What each change does in a nanobody against ribosomal protein uL22

The target is the large ribosomal subunit protein uL22 from an Elusimicrobiota bacterium, possibly a single domain of it: MQGKCDSRYLRHAPRKVAQVLKIIRGRTVSDAMQILGNTGKSCSDAIRKALASALANANGAKSPERFRVAQCYVNRGAFMKRMMPRARGSAAMFTRKTSHITVVVSDEHHTA
The binder is a nanobody, numbered sequentially from its first residue, and the starting sequence is: EVQLVESGGGLVQAGGSLRLSCVASGIGANTDYMAWYRQPPGNERDWVATIYGGSLNYADSVKGRFTVSRDNAKNTLYLQMNSLEPEDTATYYCWDMLYFIWGQGTLVTVSS
Nothing here was measured in a laboratory; the structures and the effects on binding are all a model's predictions.

Step 1 makes one change to the starting design, D32E. Note: D32E is expected to leave the complex with the target essentially unchanged, so the working design stays as it is. Residue 32 sits in CDR1, and neither the original aspartate nor the new glutamate holds a steady contact with the target. The change adds a little length and keeps the negative charge. With no partner on uL22 to gain or lose, a neutral prediction is unsurprising.

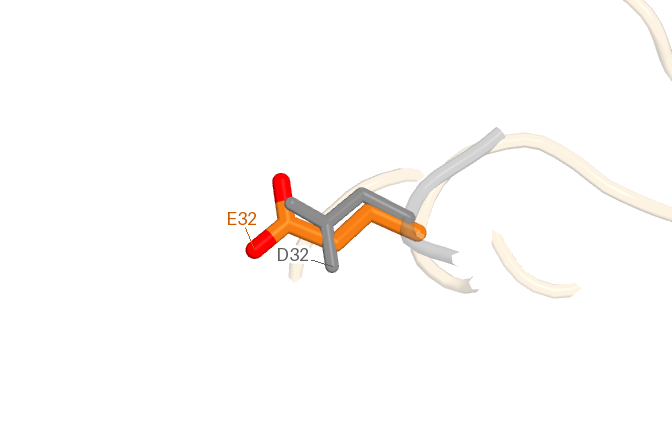
Close-up of D32E, with the old side chain in gray and the new one in orange; no target residue (these are blue in the close-ups) is near enough to be drawn. Only one of the repeated predictions is pictured each time, with dashes for its possible hydrogen bonds; the text follows the consensus of the predictions, so the two can differ.

Step 2 is Y52E. If Y52E is introduced, the predicted verdict for binding is a large impairment, and the change is dropped. Y52 belongs to CDR2. In the working design its ring lies against the target's C5, S7, K49, A50 and S53, and its side chain also hydrogen-bonds to S7 and to the backbone of A50. With glutamate there, the model no longer finds a binding arrangement it can trust, so there are no new contacts to compare. The likely cause is the loss of a broad aromatic side chain that glutamate, small and charged, cannot replace.

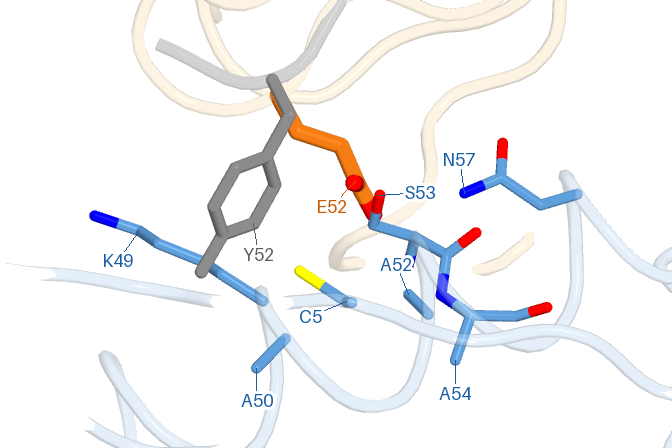
Close-up of Y52E, the variant laid onto the earlier design's pose, with target residues including C5, K49, A50 and S53.

Step 3 pairs two CDR2 changes, Y52E and N57L. Consider the pair, which is predicted to worsen binding by a wide margin; the working design is kept. Y52 has the same contacts to lose as before. The binder's N57 makes only a marginal contact with the target residue that happens to share its name and number, N57. Again no dependable pose comes out. Since Y52E alone is already predicted to be very damaging, it may account for most of this result, and the pair says little about N57L itself.

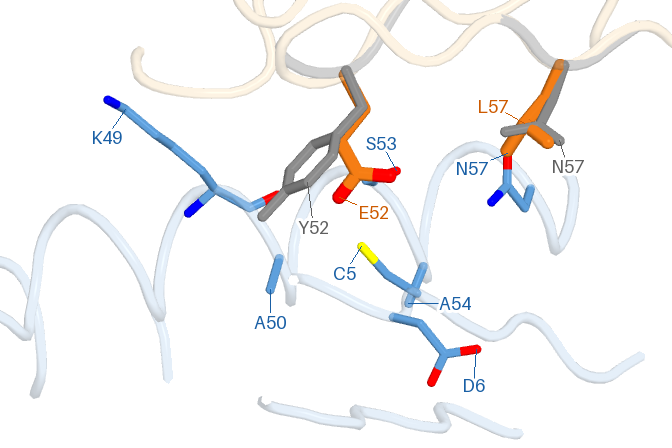
Close-up of Y52E and N57L, the variant laid onto the earlier design's pose, with target residues including K49, A50, S53 and N57.

Step 4 is F100M. If F100M is made, binding to the target is likely to be poorer, and the change is not kept. F100 sits in CDR3, where its ring packs against M33, L55 and P64 of the target, a largely nonpolar patch. Methionine is nonpolar too, but it is flexible and has no ring, and the model cannot settle on a reliable pose with it. The inference is that this patch rewards a rigid aromatic group more than greasiness alone.

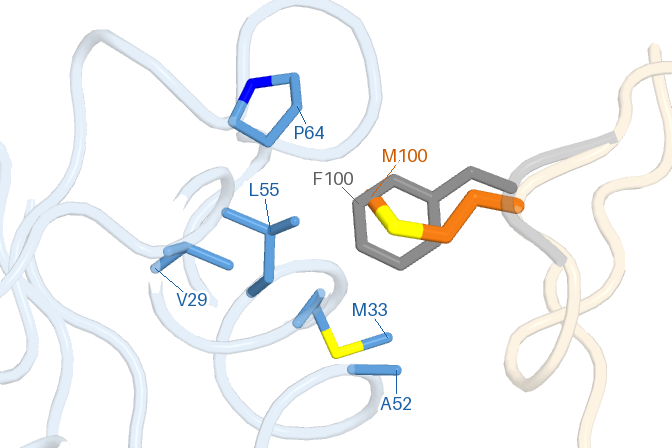
Close-up of F100M, with target residues V29, M33, A52, L55 and P64.

Step 5 is A35V. Computationally, the binder carrying A35V is predicted to bind far more favorably than the working design, so V35 is carried forward. The residue lies at the end of CDR1 and has little direct contact with the target either way: alanine grazes A56, valine grazes A61. What moves is the rest of the pose. Y52 now packs on A56 and hydrogen-bonds to the target's N57, and W95 reaches P64, while W47 gives up its packing on A56 and N59 and its backbone hydrogen bond to N59. Valine's extra bulk may favor this shifted arrangement, but the contacts, some gained and some lost, do not explain so large an effect.

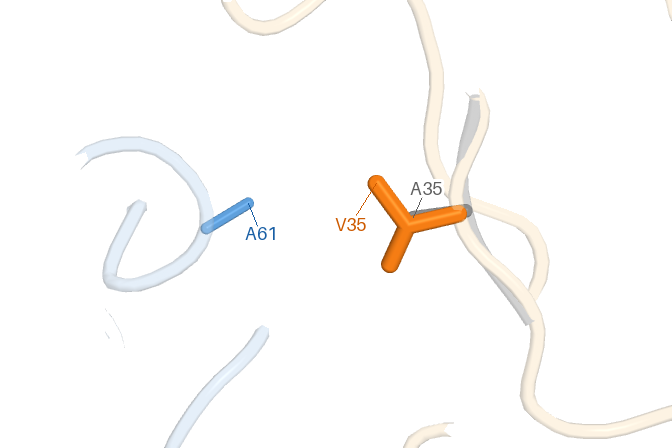
Close-up of A35V, the old binder laid onto the new pose, with target residue A61.

Step 6 combines Y52K in CDR2 with F100L in CDR3. Note: Y52K with F100L is expected to weaken the complex with the target severely, and neither is kept. In the working design Y52 packs on S53 and A56 and hydrogen-bonds to N57, while F100 packs on V29, S30, M33, L55 and P64. With both replaced, the model offers no pose worth trusting. Both changes remove an aromatic ring from the interface, which is a plausible reason for the loss, but the step cannot show which one matters more.

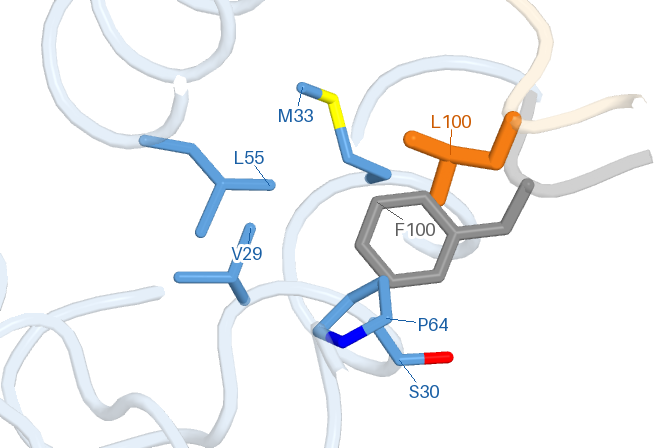
Close-up of F100L, with target residues V29, S30, M33, L55 and P64.

Step 7 is Y33F. If Y33F is introduced, the predicted verdict for binding is no real change, and the working design keeps its tyrosine. Y33, in CDR1, packs on K49 and A52 of the target, and phenylalanine packs on the same two residues. The only difference is the hydroxyl group, which has no recorded hydrogen bond to the target. The ring therefore seems to do the work here.

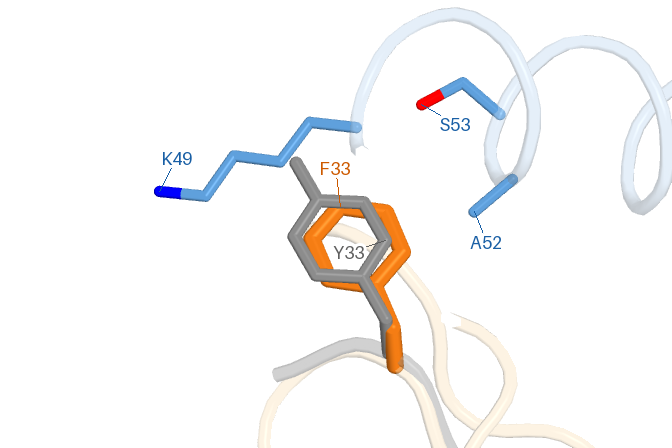
Close-up of Y33F, with target residues K49, A52 and S53.

Step 8 combines D32E in CDR1 with F100W in CDR3. Consider the pair, which is predicted to improve binding; both changes are carried forward. Residue 32 still has no steady contact with the target. At position 100 the tryptophan packs on the same residues as the phenylalanine did: V29, S30, M33, L55 and P64. D32E was neutral when tried alone in the starting design, so F100W is the likelier source of the gain, perhaps through its larger aromatic surface, though the pair does not prove it.

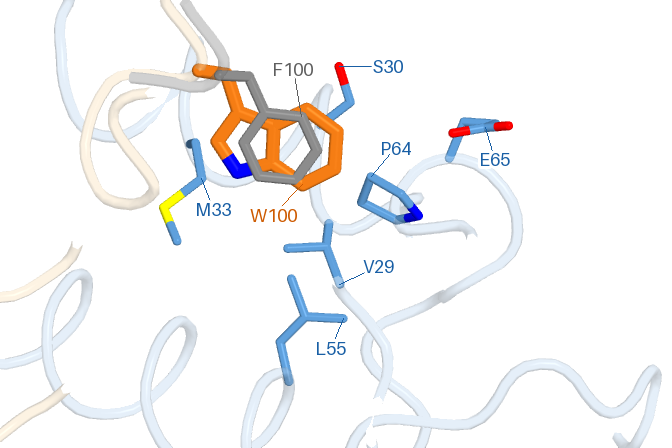
Close-up of F100W, with target residues V29, S30, M33, L55, P64 and E65.

Step 9 is W95N. If W95N is made, binding to the target is likely to be much poorer, and the change is dropped. W95 opens CDR3 and packs on the target's P64. Asparagine is far smaller and polar, and with it the model loses any confident placement of the binder. Tryptophan against proline is a favorable nonpolar pairing, and asparagine probably cannot stand in for it.

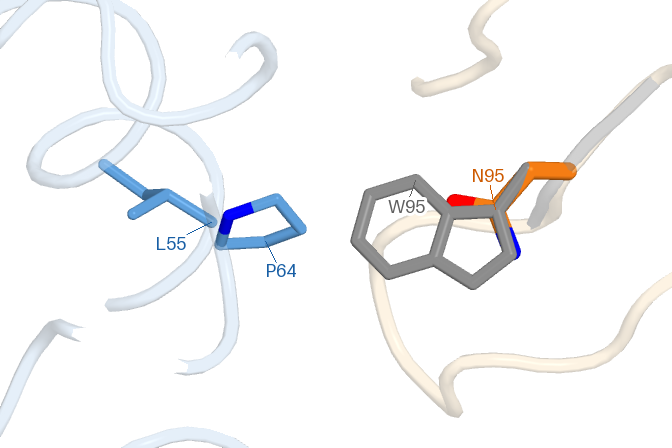
Close-up of W95N, the variant laid onto the earlier design's pose, with target residues L55 and P64.

Step 10 makes three changes: S55N in CDR2, and Y99W and W100F in CDR3. Computationally, the binder carrying all three is predicted to bind better than the working design, and all three are carried forward. N55, like S55, has no steady contact. Y99 packs only on R48, whereas W99 packs on Q34, G37 and R48, and its backbone hydrogen-bonds to Q34. F100 returns to the position with the same neighbors that W100 had. Elsewhere Y37 moves from A61 to K62 and P64, and D46 forms a salt bridge with K62. The wider reach of W99 may contribute, but the three changes arrive together and none can be given the credit alone.

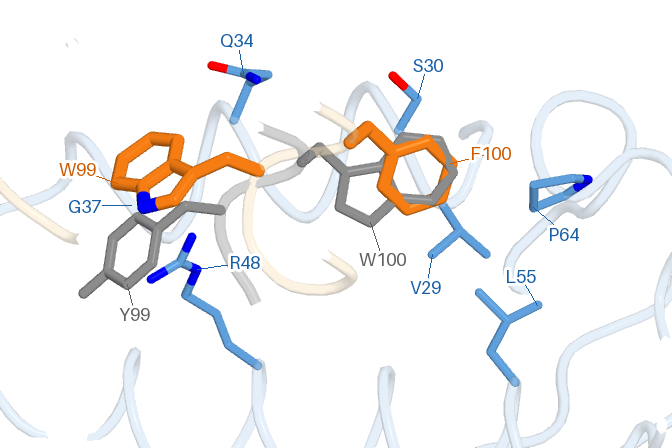
Close-up of W100F and Y99W, with target residues including V29, S30, Q34, G37, R48 and P64.

Step 11 also makes three changes: Y33F in CDR1, and L98Q and F100Y in CDR3. Note: this set is expected to weaken the complex with the target greatly, and the working design stands. L98 had packed on R48 and given it a backbone hydrogen bond; Q98 only brushes R48 and K49. Y100 keeps M33 but loses V29, S30, L55 and P64, and F33 keeps K49 but not A52. The whole pose differs. Putting polar groups at 98 and 100 is a reasonable suspect, since Y33F was neutral by itself in an earlier design, but the two are not separated.

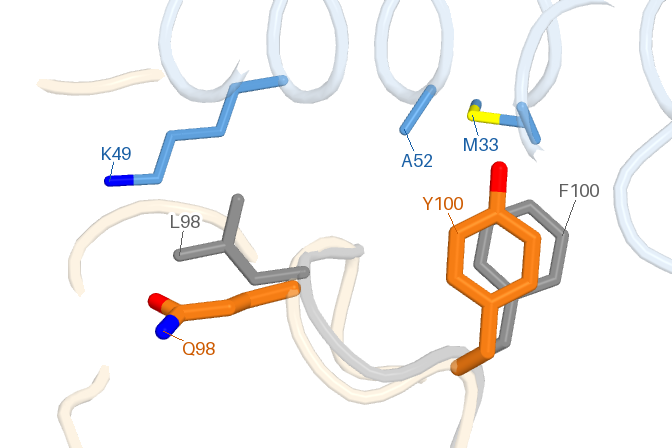
Close-up of F100Y and L98Q, the old binder laid onto the new pose, with target residues M33, K49 and A52.

Step 12 changes three CDR3 residues: W95R, L98Q and F100L. If they are introduced, the predicted verdict for binding is a large impairment, and none is kept. W95 had packed on L55 and P64; R95 has only a slight contact with P64. Q98 trades R48 for A52, and L100 loses L55 and P64. The pose shifts as well, and Y37 loses its packing on K62 and P64. Replacing two large aromatic residues with side chains that have no ring probably thins the nonpolar contact around L55 and P64, though the share of each change is unknown.

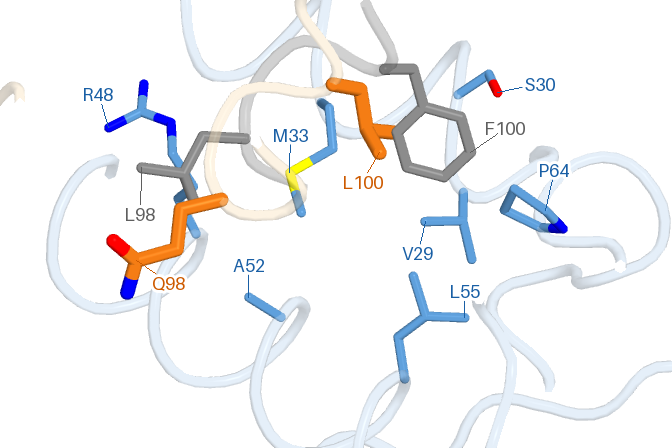
Close-up of F100L and L98Q, with target residues including V29, M33, R48, A52, L55 and P64.

Step 13 combines W95D and L98I, both in CDR3. Consider this pair, which is predicted to worsen binding by a wide margin; the working design is unchanged. W95 is lost from L55 and P64, and L98 from R48, with no trustworthy pose to show what replaces them. A small, charged aspartate is a poor substitute for tryptophan beside nonpolar residues, so W95D may well be the heavier blow. The effect of L98I cannot be read from this step.

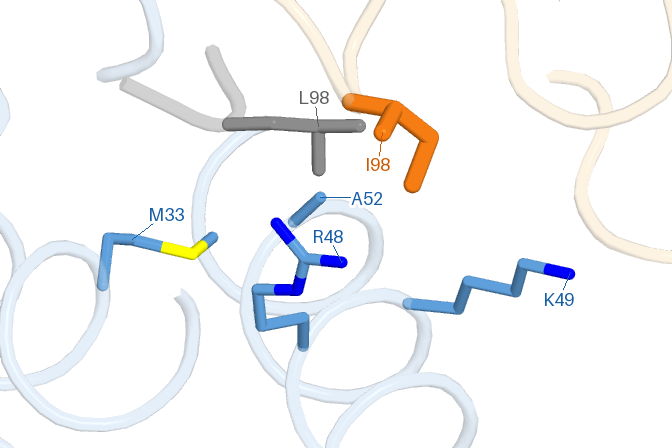
Close-up of L98I, with target residues M33, R48, K49 and A52.

Step 14 is L98V. If L98V is made, binding to the target is likely to be much poorer, and leucine stays. This is surprising at first sight, because V98 keeps both the backbone hydrogen bond to R48 and the packing on it. The differences lie elsewhere: Y37 goes back from K62 and P64 to A61, and D46 loses its salt bridge with K62, while E32 gains one with K49. Valine is shorter than leucine and may support the loop less well, but the contacts do not fully account for the size of the loss.

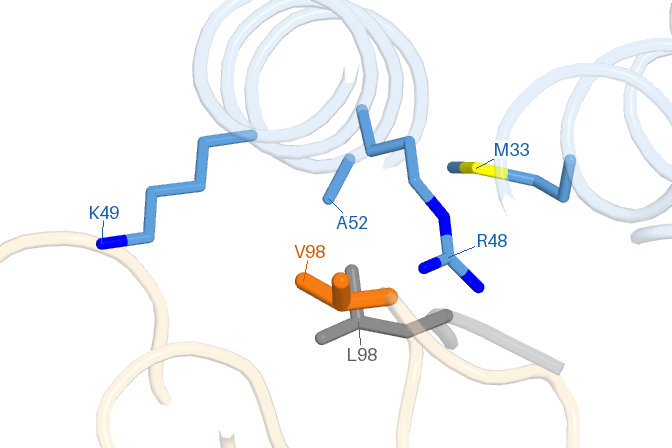
Close-up of L98V, with target residues M33, R48, K49 and A52.

Step 15 combines Y52W in CDR2 with F100P in CDR3. Computationally, the binder carrying both is predicted to bind far less favorably than the working design, and both are dropped. Y52 had packed on S53 and A56 and hydrogen-bonded to N57; F100 had covered V29, S30, M33, L55 and P64. No reliable pose remains. Proline has no aromatic ring and also stiffens the backbone, so F100P is an obvious suspect. Whether tryptophan could serve at position 52 is left open.

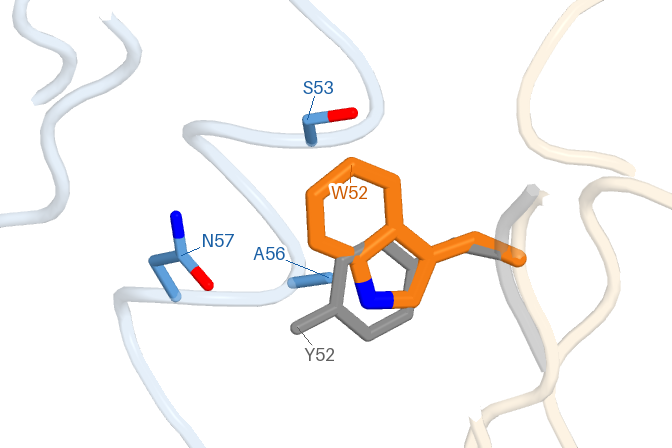
Close-up of Y52W, the variant laid onto the earlier design's pose, with target residues S53, A56 and N57.

Step 16 combines Y52N in CDR2 with L98D in CDR3. Note: Y52N with L98D is expected to weaken the complex with the target severely, so the working design is retained. The contacts at stake are those of Y52 with S53, A56 and N57, and those of L98 with R48. Aspartate might have been expected to pair with the positive charge of R48, yet the model finds no dependable pose. Losing nonpolar bulk at both positions is the simplest explanation, with the two effects left unseparated.

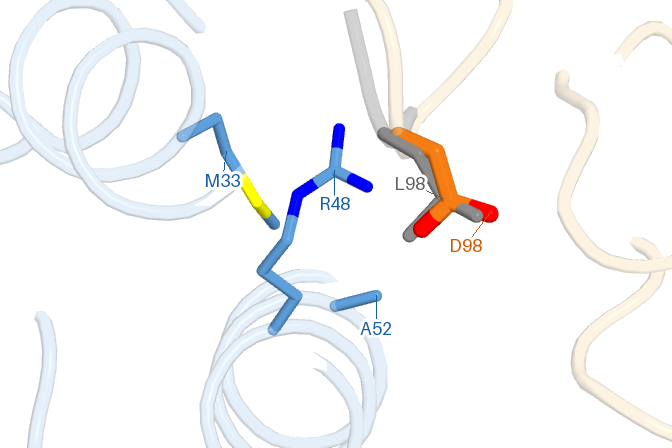
Close-up of L98D, the variant laid onto the earlier design's pose, with target residues M33, R48 and A52.

Step 17 makes three changes: Y52K in CDR2, and L98M and F100I in CDR3. If they are introduced, the predicted verdict for binding is a large impairment, and none is carried forward. K52 keeps the packing on S53 and A56 and the hydrogen bond to N57, and M98 even adds K49 and A52 to its contact with R48. I100, however, keeps only S30 and M33, losing V29, L55 and P64. W99 also loses its packing on Q34 and its backbone hydrogen bond there. The missing ring at position 100 fits the result best, but the other two changes cannot be cleared.

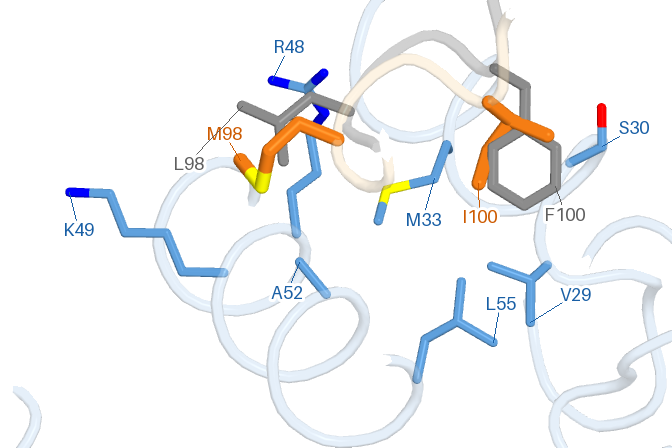
Close-up of F100I and L98M, with target residues including V29, S30, M33, R48, K49 and L55.

Step 18 combines E32D in CDR1 with W99Y in CDR3. Consider this pair, which is predicted to worsen binding; the working design keeps E32 and W99. Residue 32 again touches nothing steadily. Y99 holds on to R48 but loses Q34 and G37, along with the backbone hydrogen bond to Q34. Y37 returns to A61, and the salt bridge between D46 and K62 disappears. The smaller ring of tyrosine probably covers less of the target, and because aspartate and glutamate were equivalent at position 32 in the starting design, W99Y is the likelier cause.

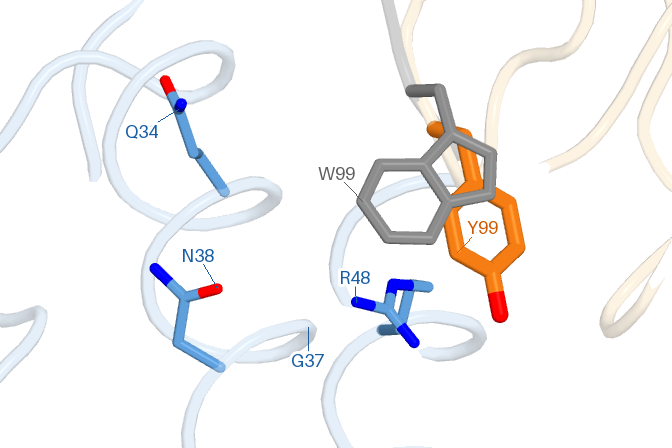
Close-up of W99Y, with target residues Q34, G37, N38 and R48.

The best design overall is the one reached at step 10. It differs from the start by D32E, A35V, S55N and Y99W, with phenylalanine back at position 100, and it is predicted to bind far better than the starting design: EVQLVESGGGLVQAGGSLRLSCVASGIGANTEYMVWYRQPPGNERDWVATIYGGNLNYADSVKGRFTVSRDNAKNTLYLQMNSLEPEDTATYYCWDMLWFIWGQGTLVTVSS

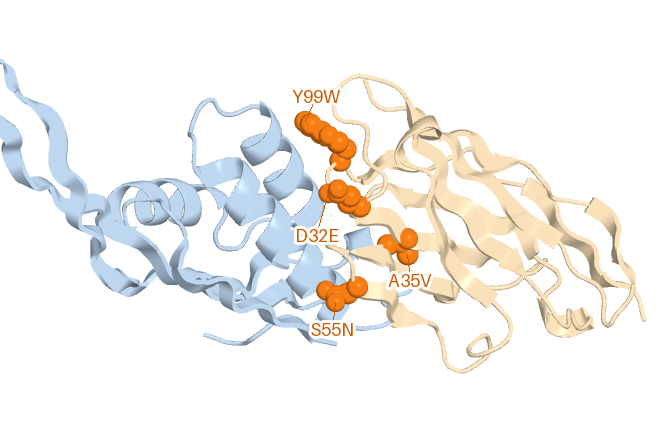
The whole final complex, with the target in pale blue, the binder in pale orange and the side chains that differ from the start shown as orange spheres.

What this target wants, as far as the predictions go, is a nanobody whose CDR3 lays nonpolar, mostly aromatic side chains across its helices. Position 100 faces V29, S30, M33, L55 and P64 and favors phenylalanine or tryptophan. Methionine is predicted to be worse there, and leucine, isoleucine, proline and tyrosine appear only in combinations that fail. Position 95, against L55 and P64, favors tryptophan; asparagine alone is very damaging, and arginine and aspartate fare no better in company. Position 98 favors leucine beside R48. Even valine is predicted to cost a great deal, and no other replacement tried there is part of a successful set.

Position 99 favors tryptophan over tyrosine, for its reach to Q34 and G37, although both comparisons include other changes. In CDR2, tyrosine at position 52 is the safe choice: glutamate alone is very damaging, while lysine, asparagine and tryptophan are tested only alongside other changes. In CDR1, position 33 needs a ring, and tyrosine and phenylalanine look equivalent. Valine at position 35 is strongly favored over alanine, for reasons the contacts do not make clear. Position 32 accepts either acidic residue, and S55N is never tested alone.

The framework adds polar contacts at the edge, where D46 pairs with K62 and R45 with E65. None of these framework residues was varied, so their value is inferred from the modelled structure alone. The main things to avoid are small, polar or charged side chains at positions 95 and 98, and the loss of the aromatic ring at position 100.